# Substitutions in a nanobody against a 2Fe-2S domain

The surface covered by the nanobody was a patch of β-strands and adjoining loops on a 2Fe-2S iron-sulfur cluster binding domain-containing protein from Pseudomonadota. It mixed exposed hydrophobic side chains with polar groups and accessible backbone.

Target sequence: MPNVTFSSPLLSHPVTIFTADEESSNVLALAEAHRIPLPHVCGRGECGDCMIDVLTLSGKLLGSILTEKEKARLSAAGKMTPEDIRLAEAKDIAPRYRLACQFVPRYEDVLVKFSGRPGDA

Starting nanobody: DVQLVESGGGVVQPGGSLRLSCVASGYTSGIFLMGWYRQAPGKEREKVAHITNDGSISYADSAKGRFTISRDESKNTVYLQMNSLRPEDTAAYYCRAIGLSLNDDYWGQGTLVTVSS

Modelled complex:
């Protein structure tokens, strides 16, 4: 069961959310359900406002597969390089920056950092 | 700059014990997590144990019941007491510290633990 911990200047302390083994909510949905003030607008991987910095606390960072929209948005923001994409696709090495509306942790515990500024993890 | 200095590694017989220490210095924000990870030759780095700033502790299944992580809050120091060591515990052990600021994920240089069989 993955634990998702949110850390941000907008929070007085990190907040840990315990998820069920079959939980399939993306990080944005989880944040909204628990009143975590994660910036967002579209929820579809297009605007980039929900950008987050993700670290694994257990093992390998896995999460959901990158879509073309997410790659394009993160690349445009300077947060994803061609090397990051190559490693993710060729070697299953997960990128650090994601869009919260597109990221679904699997069984790894993660720390999700966000600045509180839209599009700026 | 943040620096992590590990110590306490060495060569021990199966069933033996070692205590690892890691001191964190040079950071300007609080530390959220300190922990121990290990990498055996030819394997990927894996979690052994970590402790968060609220005192919450997590162990890998391979460490439960044999290893104990603890922290000296006043010195930004984390310890790993390793008991009942096995040959499969042979690895380089790395200290990790994650701060509250963005991009504050730091690793030490590692300390070698060898359990001879």
């Amino acid at each position: 069961m993955p634990n998702v911990t949110f850390s941000s200047p907008l929070l007085s302390h990190p907040v840990t959310i315990f998820t069920a083994d079959e939980e399939s909510s993306n990080v944005l949905a989880l944040a909204e359900a628990h009143r975590i003030p994660l910036p967002h607008v579209c929820g579809r991987g297009e605007c980039g406002d929900c950008m987050i910095d993700v670290l694994t606390l257990s093992g390998k960072l896995l999460g959901s597969i990158l879509t073309e929209k997410e790659k394009a948005r993160l690349s445009a923001a300077g947060k994803m390089t061609p090397e990051d994409i190559r490693l993710a696709e060729a070697k299953d090495i997960a990128p650090r920056y994601r869009l919260a509306c597109q990221f679904v942790p699997r069984y790894e515990d993660v720390l999700v950092k966000f600045s509180g500024r839209p599009g700026d993890a | 700059d943040v620096q992590l200095v590990e110590s306490g590694g060495g060569v021990v017989q199966p069933g033996g014990s070692l205590r690892l220490s890691c001191v964190a210095s040079g950071y300007t924000s609080g530390i959220f997590l300190m922990g121990w990870y290990r990498q055996a030759p030819g394997k990927e780095r894996e979690k052994v144990a970590h402790i968060t700033n609220d005192g919450s502790i997590s162990y890998a299944d391979s460490a439960k019941g044999r290893f104990t992580i603890s922290r000296d809050e006043s010195k930004n120091t984390v310890y790993l007491q390793m008991n009942s060591l096995r040959p499969e515990d042979t690895a380089a052990y790395y200290c990790r510290a994650i701060g509250l600021s963005l991009n504050d994920d730091y690793w030490g240089q590692g300390t070698l633990v060898t359990v001879s069989s």

Numbering ran sequentially along each chain, with no antibody scheme. At the start, binder F32 in CDR1 lay against target T5, P14 and L111, and binder L33 against target L57. Binder Y37 and R96 hydrogen-bonded to the target backbone at L57 and T56, respectively, while the CDR3 backbone at G99 and S101 bonded to target K113. Every structure and effect on binding here was computed by a predictive model, not measured.

1. The first variant combined S to G at position 101, D to N at position 104 and D to N at position 105, and the prediction placed it below the starting design, which remained the reference. Binder D104 had only grazed target K113, while D105 had rested on target L55. The variant could not be placed reliably, so a looser CDR3 and the loss of two negative charges were only possible explanations.

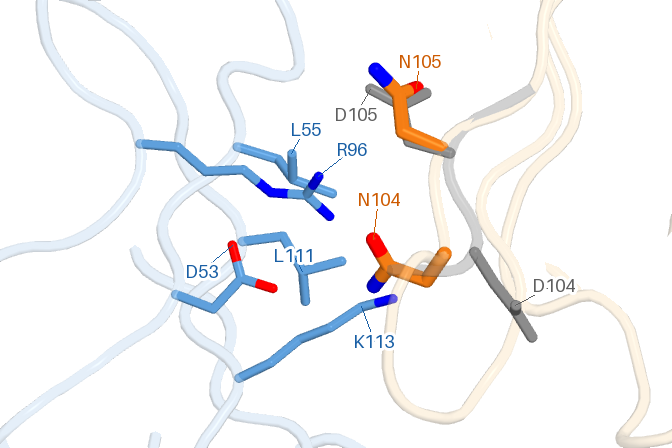
D to N at positions 104 and 105, with old side chains gray, new ones orange, and target residues including L55 and K113 blue. Dashes in these pictures mark polar contacts in a single prediction; only those that persist from model to model count as bonds in the text.

2. In the model, R to Y at position 96, G to R at position 99 and S to W at position 101 made the binder less sticky than the reference. All three original residues had hydrogen-bonded to the target, at T56 or K113. No dependable pose emerged, but bulky side chains may have crowded a loop that had approached through its backbone.

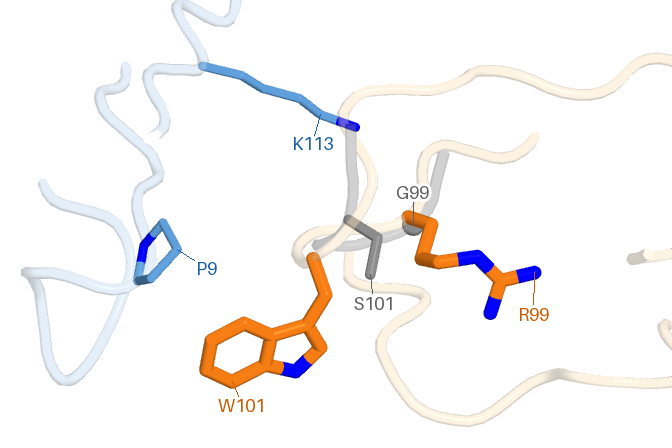
S to W at position 101 and G to R at position 99, with target P9 and K113.

3. For F to L at position 32, the predicted binding outlook was strongly positive, and this variant became the reference. The leucine kept target P14 and L111 and exchanged T5 for S7. Binder D54 gained target H13 and P14, binder L102 moved from target K113 to D53, and binder K47 left target S58. A smaller hydrophobic side chain probably let the neighbouring loops settle better.

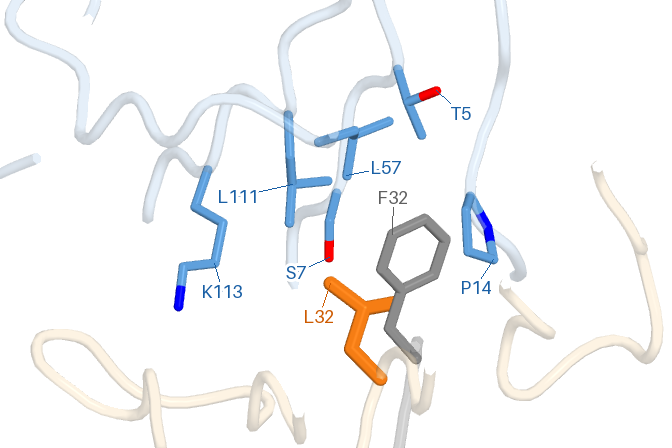
F to L at position 32, with target T5, S7, P14 and L111.

4. With L to F at position 32 and N to D at position 53 set against the reference, the computed advantage went to the reference. Binder N53 had only brushed target P14, whereas the aspartate hydrogen-bonded to target H13. However, the restored phenylalanine lost target S7 and L111, binder D54 left target H13 and P14, and binder I98 left target L55. The new bond apparently did not repay that packing.

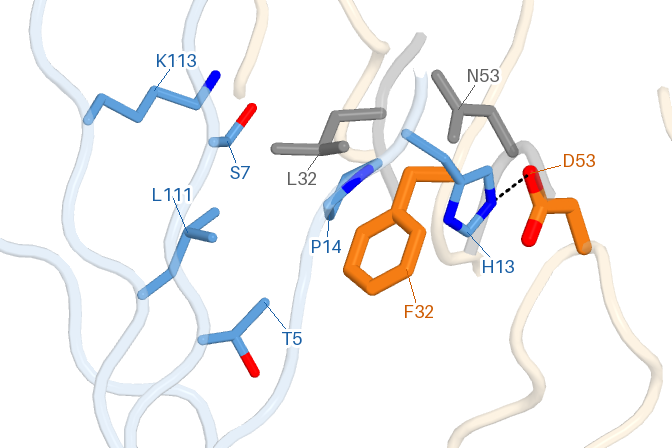
L to F at position 32 and N to D at position 53, with target T5, H13 and P14.

5. After L to H at position 32, S to D at position 101 and L to F at position 102, predicted binding fell sharply. The old leucines had met target S7, P14, L111 and D53, but no trustworthy arrangement was found for their replacements. A polar histidine on a largely hydrophobic patch was one plausible cause, though it was never tested alone.

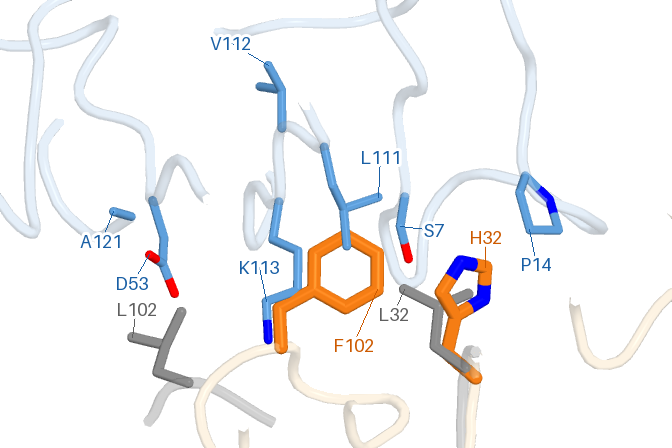
L to F at position 102 and L to H at position 32, with target P14, D53 and L111.

6. D to Y at position 105 was expected to leave the binder far less potent at binding than the reference. The aspartate had lain against target L55, and with tyrosine the complex had no well-defined pose. An aromatic ring would ordinarily suit a leucine neighbour, so the aspartate's small size or charge may have mattered to the shape of CDR3.

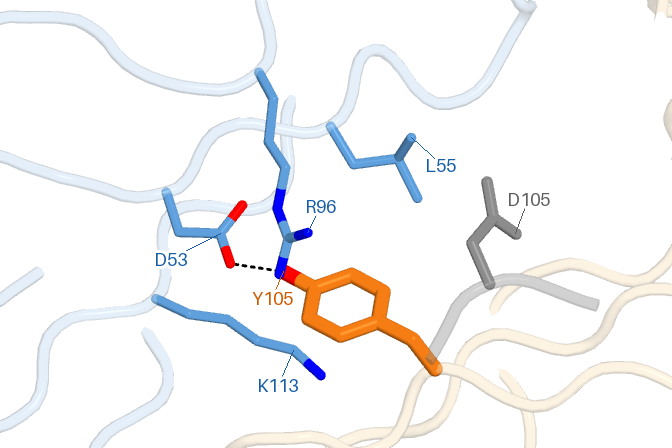
D to Y at position 105, with target D53, L55, R96 and K113.

7. Taken together, D to T at position 54, I to T at position 57 and I to A at position 98 were computed to rank far below the reference, without a convincing pose. Binder I57 had made no consistent contact, but D54 had touched target H13 and P14, and I98 had covered target L55 and L111. Alanine could have left those leucines uncovered, although the blame could not be apportioned.

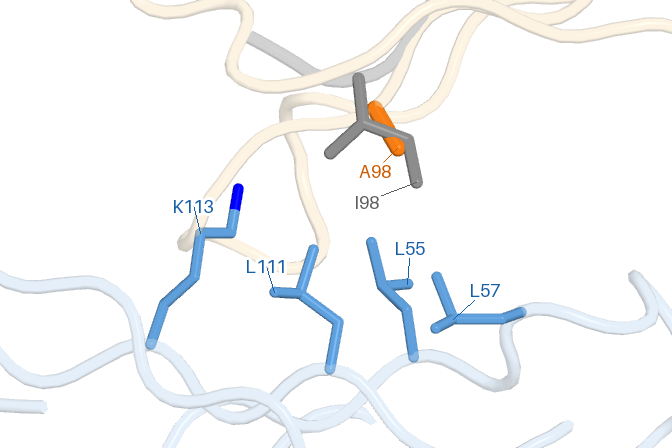
I to A at position 98, with target L55, L57, L111 and K113.

8. As modelled, L to F at position 33 and H to Y at position 50 made the binder stickier, and both were carried into the new reference. The old side chains had scarcely reached target L57. Both new rings packed against it, and Y50 also hydrogen-bonded to target N3 and D109. The pose shifted, so that binder D54 bonded to the backbone of target T16 while CDR3 lost its backbone bonds to target K113. The added burial and bonding seemed to outweigh that loss.

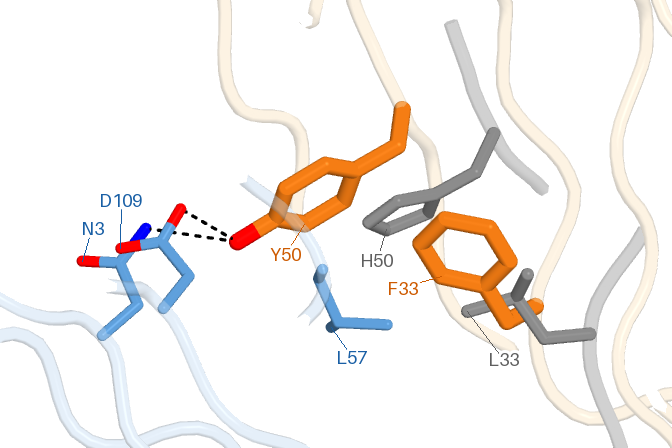
H to Y at position 50 and L to F at position 33, with target N3, L57 and D109.

9. For D to E at position 54, S to Y at position 58 and L to F at position 102, the computed outlook was strongly negative. Binder D54 had bonded to both backbone and side chain of target T16, and L102 had nestled among target D53, L55, L111 and K113. The new contacts were uncertain, but all three substitutions added bulk, which may have spoiled a close fit.

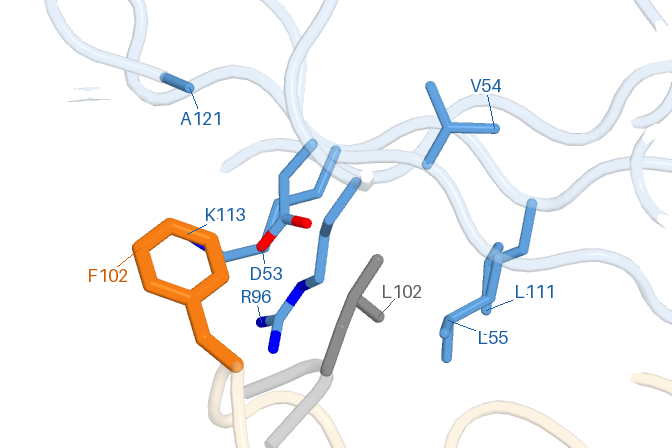
L to F at position 102, with target D53, L55, L111 and K113.

10. Comparing Y to F at position 50 with the reference gave the reference a large predicted advantage. Only a hydroxyl was removed, yet the binder no longer found a reliable placement. This suggested that the hydrogen bonds to target N3 and D109 were central, and that a ring against target L57 was insufficient by itself.

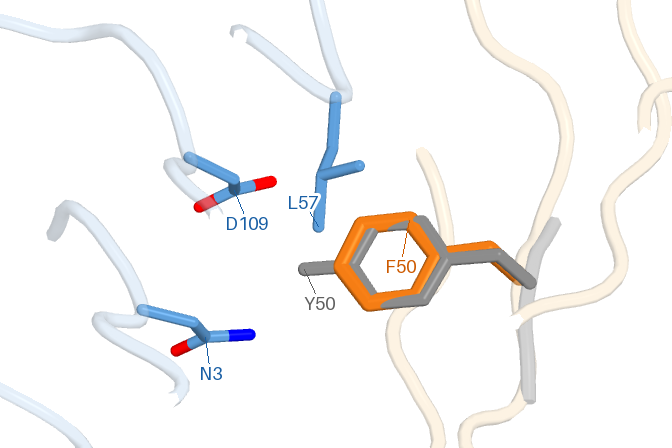
Y to F at position 50, with target N3, L57 and D109.

11. After T to I at position 52, L to R at position 100 and L to F at position 102, modelled binding improved, and all three entered the reference. Positions 52 and 100 had hardly engaged the target. Now I52 leaned on target P14, and the long arginine donated hydrogen bonds to the target backbone at S8 and L11. Binder F102 kept only target D53, and binder L32 and D105 lost some packing, but the backbone bonds to target K113 returned. No single substitution could be credited.

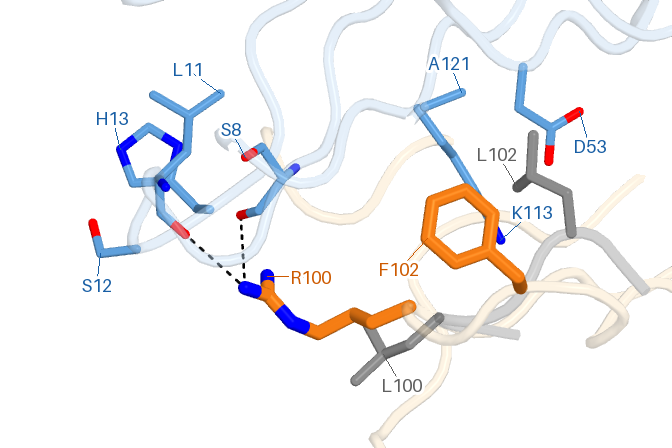
L to F at position 102 and L to R at position 100, with target S8, L11, D53 and K113.

12. F to Y at position 33 with D to E at position 54 was predicted to make a much weaker binder than the reference. Y33 still met target L57, but E54 lost the aspartate's hold on target P14 and T16, and binder R100 lost its bonds to the target backbone. Glutamate's extra methylene was the likelier culprit, though the added hydroxyl could not be excluded.

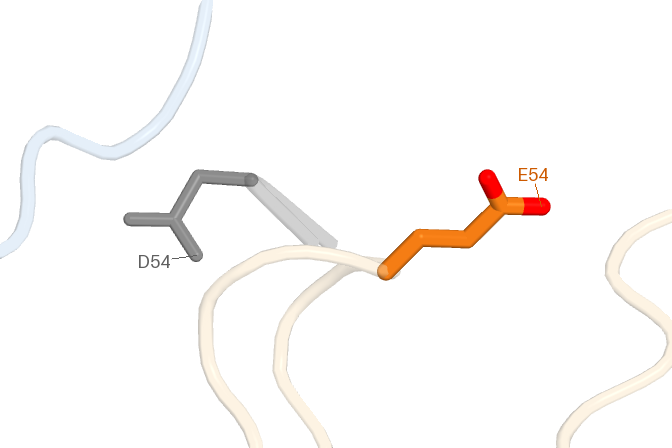
D to E at position 54, with no target residue near enough to be drawn.

13. Evaluating F to N at position 102 with D to W at position 105 put predicted binding far below the reference. N102 barely reached target D53, where the phenylalanine had packed. W105 did settle against target L55, which the aspartate had only skimmed. Lost hydrophobic surface at 102, loss of the aspartate at 105, or both may have outweighed that gain.

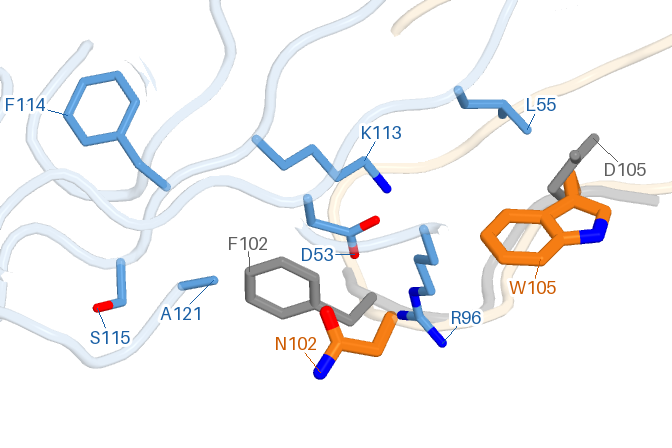
F to N at position 102 and D to W at position 105, with target D53, L55 and K113.

14. In the prediction, P in place of D at position 105 left the binder less sticky than the reference. The nanobody took a different pose, with the proline against target I93, whereas the aspartate had sat near target L55. Proline's constrained backbone may have reshaped CDR3.

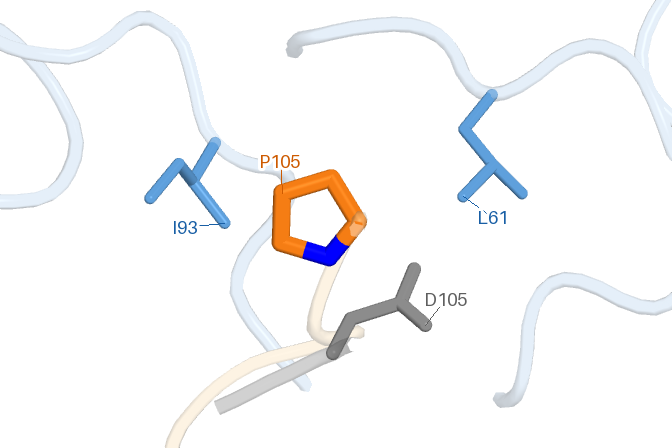
D to P at position 105, with target L61 and I93.

15. For R to F at position 100 and F to L at position 102, the predicted outlook was about neutral, and the reference was kept. F100 lay on target P14 instead of bonding to the backbone of target S8 and L11, while L102 only brushed target D53, R96 and Y97. New hydrophobic packing perhaps offset what was lost.

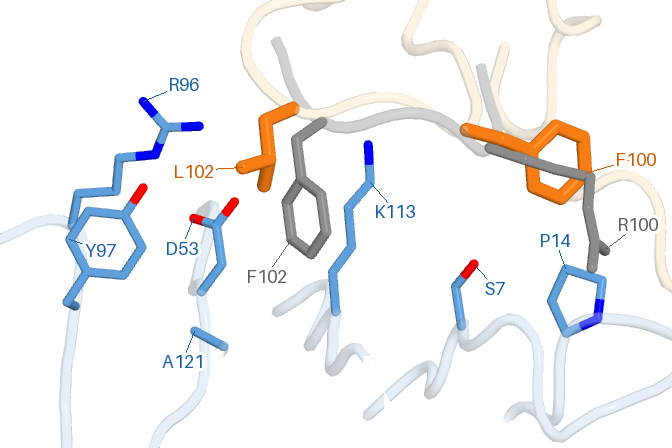
R to F at position 100 and F to L at position 102, with target P14, D53, R96 and Y97.

16. Between S to Y at position 58 and the reference, the modelled advantage lay heavily with the reference. The serine had sat at the fringe of target N3 and D109, and the tyrosine packed against N3. That added contact did not explain the loss, although the ring may have crowded the site used by binder Y50.

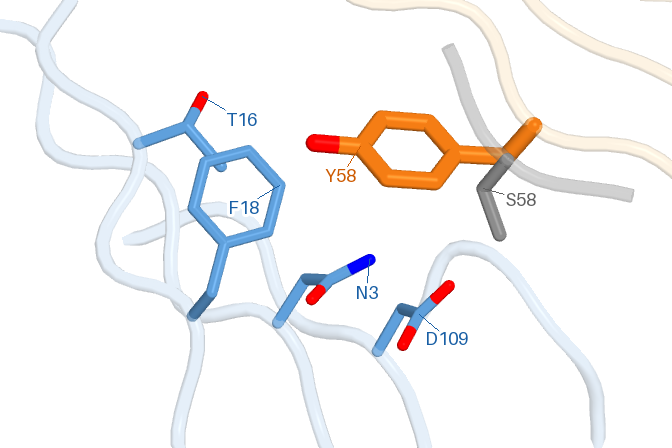
S to Y at position 58, with target N3, T16, F18 and D109.

The best design overall was variant 11, predicted to bind far better than the start through a confidently modelled interface. Its new residues were L32, F33, Y50, I52, R100 and F102.

Final nanobody: DVQLVESGGGVVQPGGSLRLSCVASGYTSGILFMGWYRQAPGKEREKVAYIINDGSISYADSAKGRFTISRDESKNTVYLQMNSLRPEDTAAYYCRAIGRSFNDDYWGQGTLVTVSS

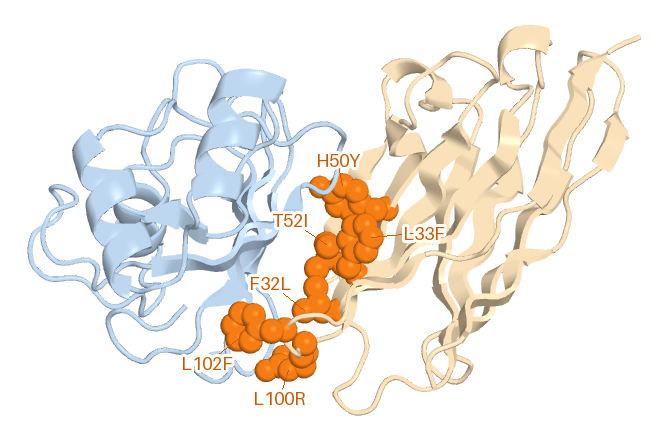
The final complex, with the target pale blue, the binder pale orange and side chains that differ from the start as orange spheres.

The predictions favored well-fitted hydrophobic packing surrounded by hydrogen bonds. On the binder, that meant leucine rather than phenylalanine at 32 over target L111, I98 over target L55 and L111, I52 on target P14, and aromatic rings at 33, 37 and 50 around target L57. The clearest polar preference was the binder's Y50 hydroxyl beside target N3 and D109. The favored design also kept a short aspartate at 54 for target T16, binder R96 for the backbone of target T56, and small residues at 99 and 101 whose backbone met target K113. Binder positions 100 and 102 allowed some choice, with arginine and phenylalanine faring about as well as phenylalanine and leucine. The predictions argued against removing the hydroxyl at 50, placing tyrosine at 58, replacing the aspartate at 105 and, less certainly, lengthening the one at 54.